Target, the 50S ribosomal protein L7ae-like protein from Clostridia: MQPDLQDVQFFVGLKQSTEAIKNGTAKKAYIANDADDHIRLPFVALCNEKGVPLEFCETKEKLGKDFGISVCAACAVILK

Starting design, a nanobody numbered sequentially along its chain: QVQLQESGGGLVQAGGSLRLSCAASGSTSNIRVMGWYRQAPGKEREFVAGILNTIYSVYADSVKGRFTISRDNDTVYLQMNSLKPEDTAVYYCAAREGGYSGSDPATIYWGQGTQVTVSS

Here is the predicted structure of the unmutated complex.
């Protein structure tokens, strides 16, 4: 199926991102390299367990900016 | 309340390159997704490339590896390399509000289009 601008949707933040990965609705995930280990390590493990592609971003500040929010973000997902 | 202005179209020989630009103005604070569509004479408009802010890009299969989308604030670019006669079309910039899950996309804004002609 060809992509379309209408199909691009996302979550930012640990709670919603984790739920999307667990529920099988996440297409791709992002995690900040400077996220706390107690967030980052389980998040990476979950993505591996569920087979969700994961990209590492330099900082929480950059990840927040890249998703167009005014605050830092530890993680985010693109939805199916 | 969003206006899109394309530029960079023109005539180029096959194998050549062009870079399209599209500047958004007006009430742009909720524009998270921007992209490009194209329409050749007698064909339906088709998706070319899209970008979420600066982080996530998606391409039509026909342009993967040849086209690169990028974005700087409210300006989106399409770098078109290794152009083919089949790429000849009017290229339209598009911008969409939203994309945050739990909200419906509200409005897609369209530019007036810029002609790209690739001669053999």
């Amino acid at each position: 199926m060809q992509p379309d601008l209408q199909d691009v949707q996302f979550f930012v933040g640990l709670k919603q991102s984790t739920e999307a990965i667990k529920n099988g609705t996440a297409k791709k995930a992002y995690i900040a390299n400077d996220a706390d280990d107690h967030i980052r390590l389980p998040f990476v493990a979950l993505c591996n367990e569920k087979g969700v592609p994961l990209e590492f971003c330099e900082t929480k500040e950059k990840l927040g900016k890249d998703f167009g929010i005014s605050v830092c973000a530890a993680c985010a997902v693109i939805l199916k | 309340q969003v206006q899109l202005q394309e530029s960079g179209g023109g005539l180029v020989q096959a194998g050549g390159s062009l870079r399209l630009s599209c500047a958004a103005s007006g009430s742009t604070s909720n524009i998270r997704v921007m992209g490009w569509y194209r329409q050749a004479p007698g064909k339906e408009r088709e998706f070319v490339a899209g970008i979420l802010n600066t982080i996530y890009s998606v391409y039509a299969d026909s342009v993967k590896g040849r086209f690169t989308i990028s974005r700087d604030n409210d300006t989106v670019y399409l770098q078109m390399n290794s152009l083919k006669p089949e790429d000849t079309a009017v290229y339209y910039c598009a911008a969409r509000e939203g994309g945050y899950s739990g909200s419906d996309p509200a409005t897609i804004y369209w530019g007036q289009g810029t002609q790209v002609t690739v001669s053999s």

All structures and outcomes here are computed, each effect coming from a comparison of predicted complexes rather than a measurement.

The binder's framework residues Tyr37 and Phe47 cover target Pro3, Asp4 and Leu5. In CDR1, Val33 rests on target Leu5 and Val8, while CDR2 lies across target Phe10, Tyr30, Asp66, Phe67 and Ile78. In CDR3, Arg96 hydrogen-bonds to the backbone of target Leu5 and Val8, and Gly99 and Ser101 pair with the backbone of target Phe10, on a strand. This design is the first parent sequence, and every substitution is in the binder.

## Mutant 1

The p.Tyr59Gln/p.Tyr100Phe mutant is predicted to bind less well than the parent sequence. Tyr59, in CDR2, only grazes target Pro3, while Tyr100, in CDR3, lies against target Phe10. The mutant cannot be placed reliably, so its contacts offer no explanation, and neither substitution can be singled out.

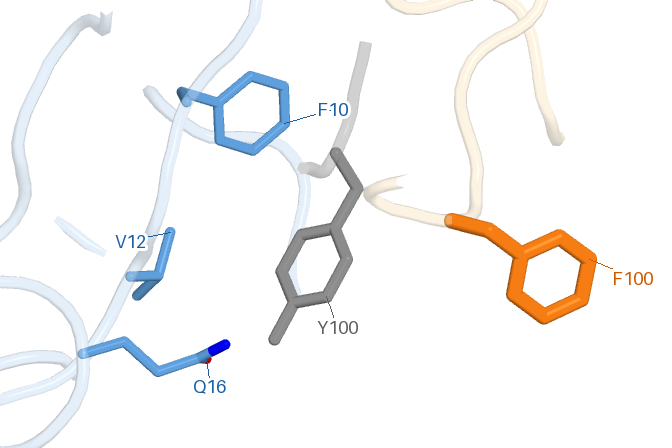
p.Tyr100Phe, laid onto the earlier design's pose, near target Phe10, Val12 and Gln16, with the old side chain gray, the new one orange and target residues blue. Throughout, dashed lines are the polar contacts of just the one model drawn; a bond that most other predictions lack is treated as absent in the text.

## Mutant 2

p.Gly99Phe seems to leave predicted affinity intact. This CDR3 position trades its backbone hydrogen bond with target Phe10 for packing against the same residue. Binder Tyr100 picks up target Gln9, while binder Arg96 stops packing on target Leu5. Gains and losses may cancel, and the parent sequence stays.

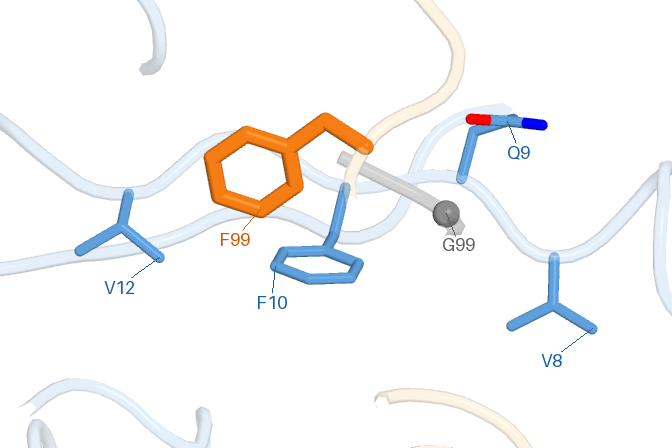
p.Gly99Phe beside target Val8, Gln9, Phe10 and Val12.

## Mutant 3

Following p.Arg32Ile, the modelled complex shows improved binding. In CDR1, Arg32 hydrogen-bonds to the backbone of target Gly68; isoleucine instead packs against target Phe10, and binder Asn53 gains a bond to the backbone of target Lys65. A compact hydrophobic side chain probably suits this aromatic patch better than a long charged one. This becomes the parent sequence.

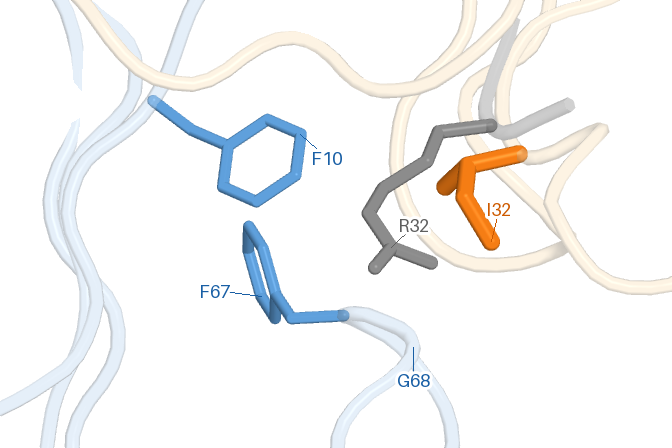
p.Arg32Ile with target Phe10, Phe67 and Gly68.

## Mutant 4

p.Gly50Ala versus the parent sequence: equivalent in predicted binding. Gly50, in CDR2, brushes target Leu5. The added methyl group only skims target Leu5 and Val8, and binder Phe47 loses its packing on that leucine. Alanine appears to fit without adding anything, and is not kept.

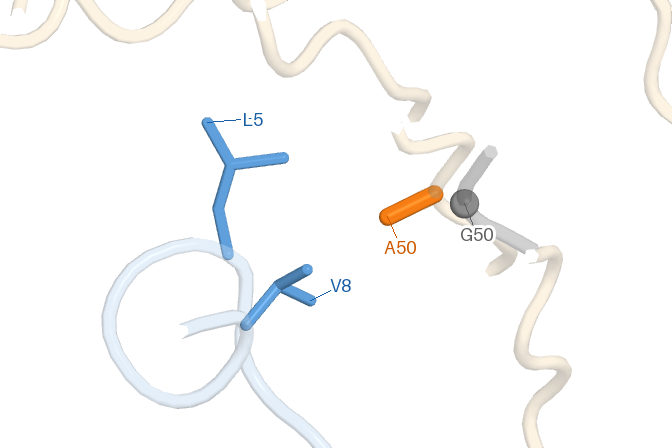
p.Gly50Ala near target Leu5 and Val8.

## Mutant 5

The p.Tyr56Trp/p.Ala94Ile mutant falls far short of the parent sequence in predicted binding. Tyr56, in CDR2, leans on target Ile78, and Ala94, at the base of CDR3, lightly touches target Leu5. Both substitutions add bulk, so crowding is plausible, but no dependable pose emerges to show it at either site.

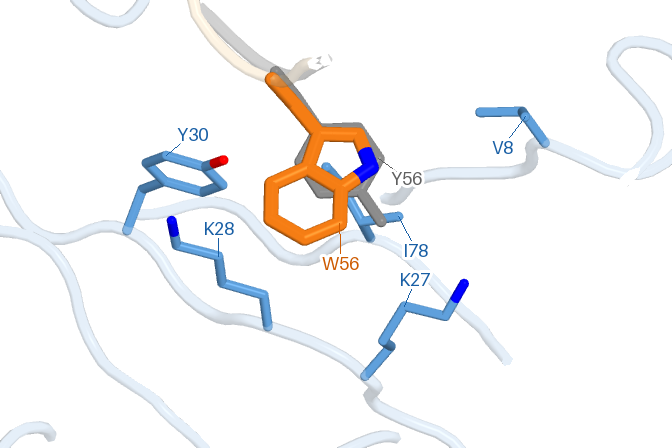
p.Tyr56Trp among target Val8, Lys27, Lys28, Tyr30 and Ile78.

## Mutant 6

p.Ala95Leu/p.Gly98Ile is predicted to diminish affinity. In CDR3, Ala95 has only marginal contact with target Leu5, and Gly98 has no consistent partner. The mutant's placement is uncertain, leaving the loss unexplained by contacts; larger side chains might disturb the loop's shape. The parent sequence stands.

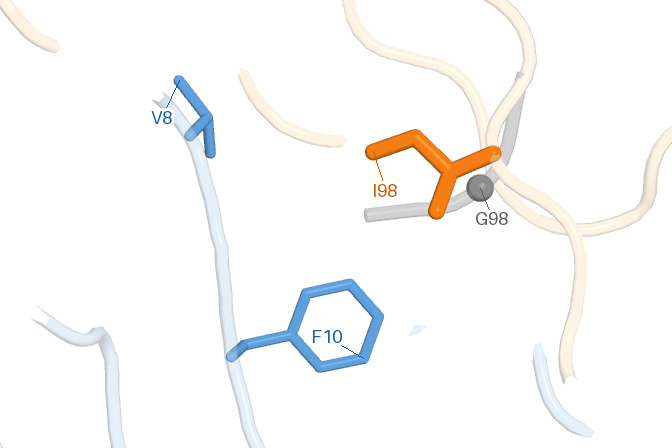
p.Gly98Ile near target Val8 and Phe10.

## Mutant 7

With p.Asn53Lys, the complex shows impaired binding in the model. Asn53, in CDR2, packs on target Asp66 and hydrogen-bonds to the backbone of target Lys65 and Asp66. Lysine keeps only the packing and forms no salt bridge. A long, positive side chain may sit poorly so near the target's own lysine, and it is dropped.

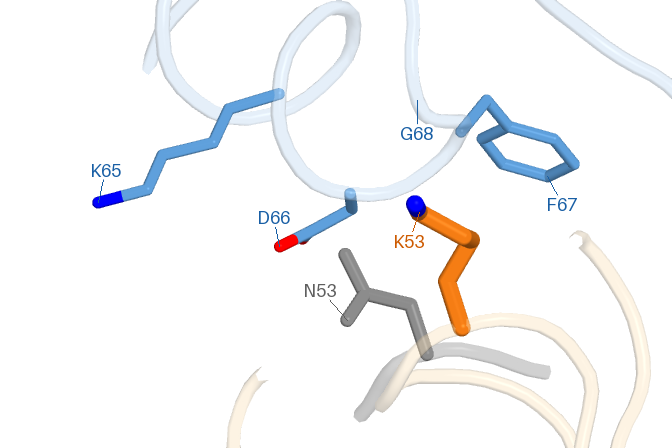
p.Asn53Lys beside target Lys65, Asp66, Phe67 and Gly68.

## Mutant 8

p.Tyr100Met against the parent sequence: about equal in predicted affinity. Where tyrosine packs on target Phe10, flexible methionine spreads across target Phe10, Phe11 and Val12. An aromatic ring thus seems dispensable here, although the wider contact brings no gain. Tyrosine stays.

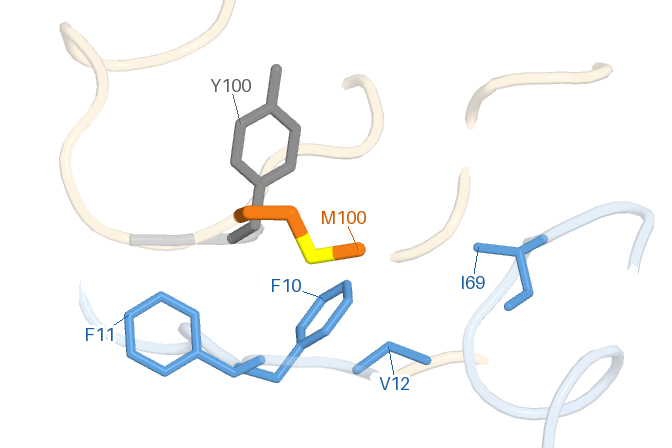
p.Tyr100Met with target Phe10, Phe11, Val12 and Ile69.

## Mutant 9

The p.Ser101Gly/p.Ala106Gln mutant is predicted to outperform the parent sequence. Ser101, by now only loosely touching the target strand, gives way to a glycine that pairs with the backbone of target Phe10. Gln106 keeps alanine's backbone bond to target Gln6 and adds a hydrogen bond to target Gln9.

Nearby, binder Gly102 also bonds to target Gln9, and binder Tyr100 packs on target Val12 and bonds to target Gln16. CDR3 appears to settle closer to the strand, though the credit cannot be divided. Both substitutions are carried forward.

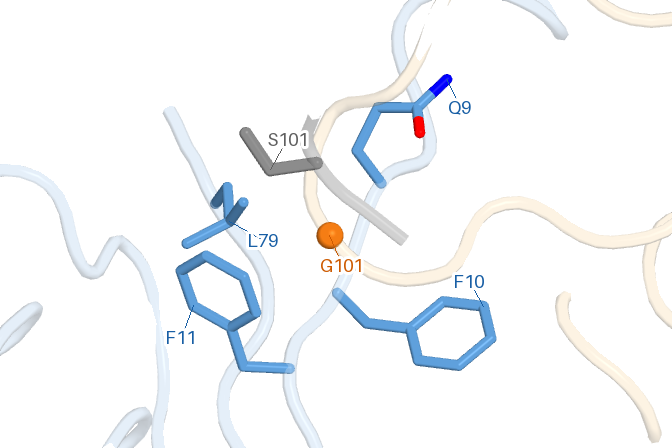
p.Ser101Gly alongside target Gln9, Phe10, Phe11 and Leu79.

## Mutant 10

p.Asn53Gly seems to enhance predicted affinity. Asparagine's bond to the backbone of target Lys65 disappears, and its packing on target Asp66 fades to a light touch. However, binder Thr54 now hydrogen-bonds to target Lys62 and Asp66, and binder Ile32 regains its packing on target Phe10. With lysine unfavorable and glycine favorable, position 53 probably benefits more from space or flexibility than from bonds of its own. This is the new parent sequence.

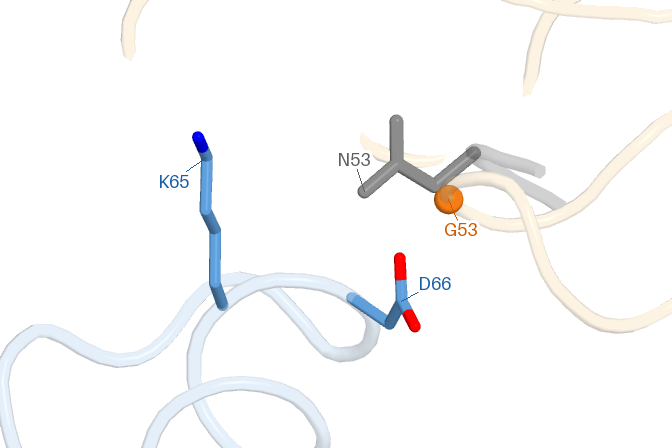
p.Asn53Gly next to target Lys65 and Asp66.

## Mutant 11

After p.Thr54Ser, modelled binding is essentially unchanged. Serine keeps this CDR2 position's side-chain and backbone bonds to target Asp66 but loses the one to target Lys62. Elsewhere, binder Asp61 bonds to target Gln2, and binder Asn73 to target Lys65. Threonine's methyl group looks inessential, but the parent sequence is retained.

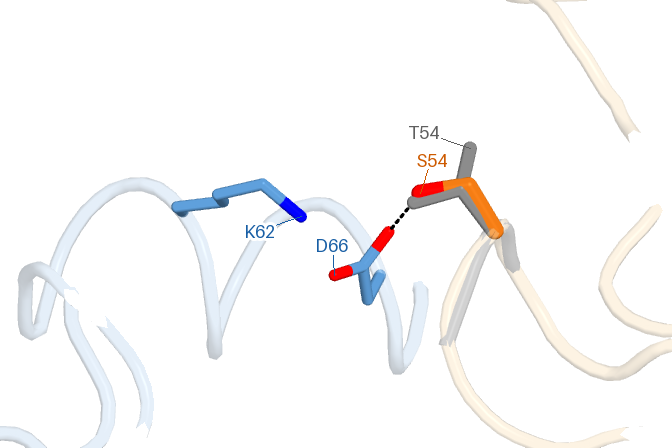
p.Thr54Ser with target Lys62 and Asp66.

## Mutant 12

p.Thr54Asp compared with the parent sequence: equivalent, as predicted by the model. Aspartate replaces threonine's hydrogen bond to target Lys62 with a salt bridge, but brings a negative charge close to target Asp66. Attraction and repulsion may offset each other, while the backbone bond to target Asp66 survives, as it does with serine. Threonine remains.

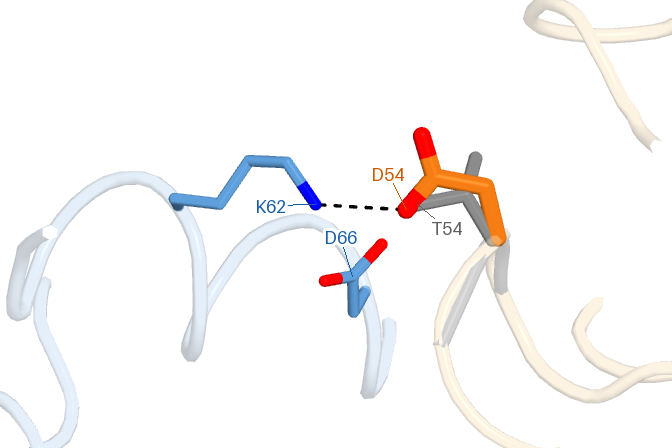
p.Thr54Asp with target Lys62 and Asp66.

## Mutant 13

The p.Arg96Leu mutant's predicted binding is far below that of the parent sequence. Leucine preserves the packing on target Leu5 and Gln6 but cannot make arginine's hydrogen bonds to the backbone of target Leu5 and Val8. Other contacts shift too, with binder Thr54 losing target Lys62 and binder Tyr56 bonding to target Lys27. Arginine's polar tip likely anchors CDR3 in a way that packing cannot replace.

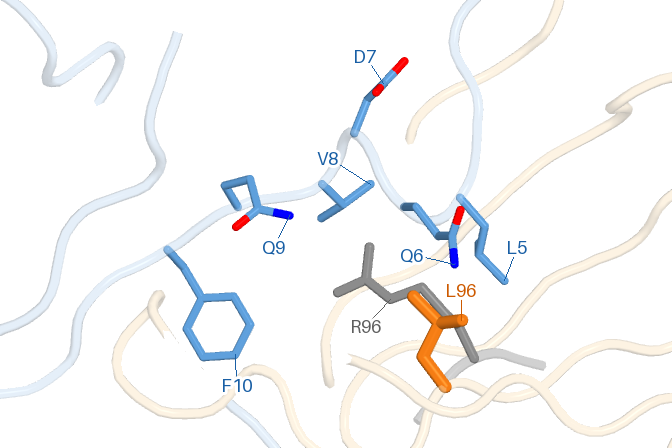
p.Arg96Leu beside the target stretch from Leu5 to Phe10.

## Mutant 14

p.Ile55Asn/p.Tyr100Asp appears to diminish predicted affinity sharply. Ile55, in CDR2, packs against target Tyr30, Cys57 and Asp66, while Tyr100 covers target Phe10 through Val12 and bonds to target Gln16. The model finds no convincing arrangement for the mutant. Setting polar groups against two largely hydrophobic patches is a plausible cause, but their separate costs are unknown.

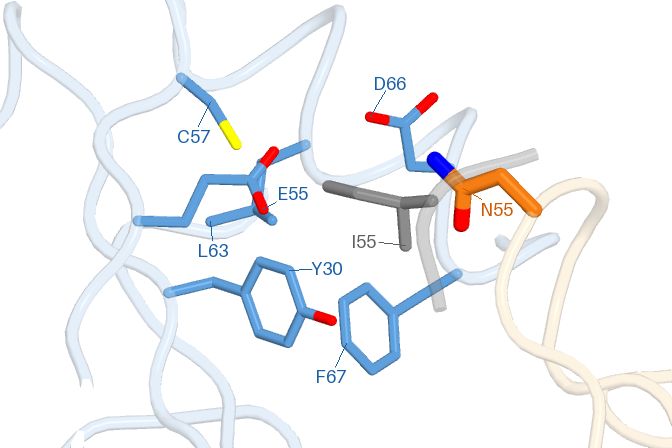
p.Ile55Asn among target Tyr30, Glu55, Cys57, Leu63, Asp66 and Phe67.

## Mutant 15

Following p.Ala94Val/p.Gly99Ser, the computed complex shows weaker binding. Valine packs on target Leu5, which alanine only grazes, but serine loses glycine's backbone pairing with target Phe10. Binder Tyr100 shifts from target Phe11 and Gln16 toward target Ile69, and binder Arg96 stops packing on target Gln6. Phenylalanine at position 99 gave up the same bond without penalty, so that alone is an incomplete explanation. Neither substitution is isolated or kept.

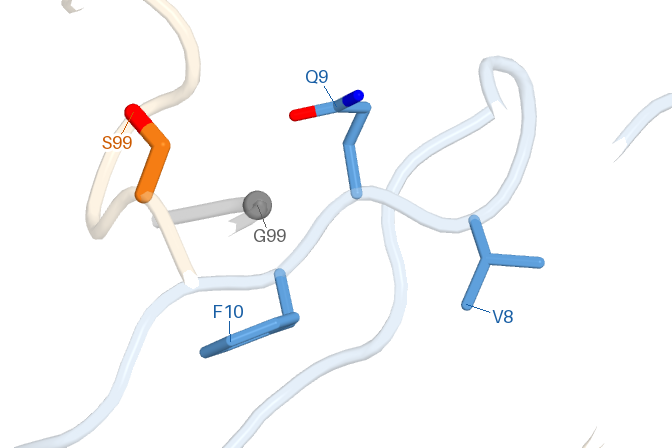
p.Gly99Ser near target Val8, Gln9 and Phe10.

## Mutant 16

p.Gly35Asn versus the parent sequence: much weaker in predicted binding. Gly35, in CDR1, just reaches target Leu5, and asparagine only brushes target Leu5 and Gln6. Yet binder Tyr37 loses its packing and backbone bond to that leucine, which now meets binder Tyr56 and Val58, and binder Val33 leaves target Val8. The new side chain probably displaces target Leu5 from the space that glycine leaves open.

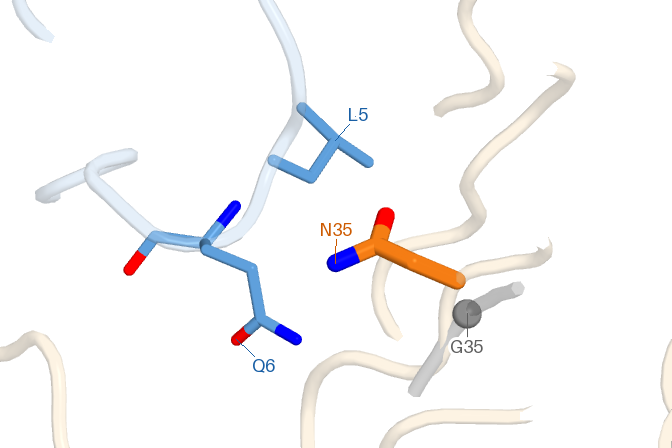
p.Gly35Asn with target Leu5 and Gln6.

## What the target wants

The best design is mutant 10, carrying p.Arg32Ile/p.Asn53Gly/p.Ser101Gly/p.Ala106Gln: QVQLQESGGGLVQAGGSLRLSCAASGSTSNIIVMGWYRQAPGKEREFVAGILGTIYSVYADSVKGRFTISRDNDTVYLQMNSLKPEDTAVYYCAAREGGYGGSDPQTIYWGQGTQVTVSS

It is predicted to bind far better than the starting design, with moderate confidence in the modelled interface.

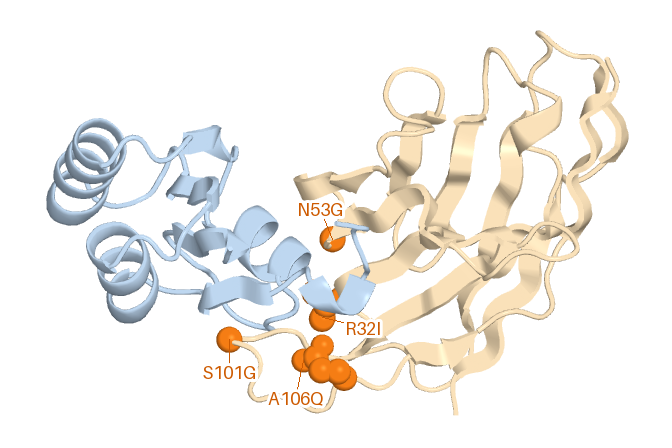
The whole final complex, with the target pale blue, the binder pale orange and side chains that differ from the start as orange spheres.

Around target Leu5, the predictions favor a binder with room at Gly35, aromatic Tyr37 and Phe47 alongside, and Arg96 bonding to the target backbone. For the patch at target Phe10 and Phe67, they favor hydrophobic side chains such as binder Ile32 and Leu52, with binder Ile55 and Tyr56 extending the packing to target Tyr30 and Ile78.

Along the target's Gln9 to Val12 strand, they favor close backbone pairing by CDR3, with Gly101 and Gln106 together and tyrosine or methionine at position 100. Facing target Lys62 and Asp66, they favor binder Gly53 followed by a small polar residue, with threonine, serine and aspartate comparable.

They disfavor asparagine at binder position 35, lysine at 53 and leucine at 96. More tentatively, since these changes came only in pairs, they argue against extra bulk at binder positions 94 and 95 and against asparagine at 55 or aspartate at 100.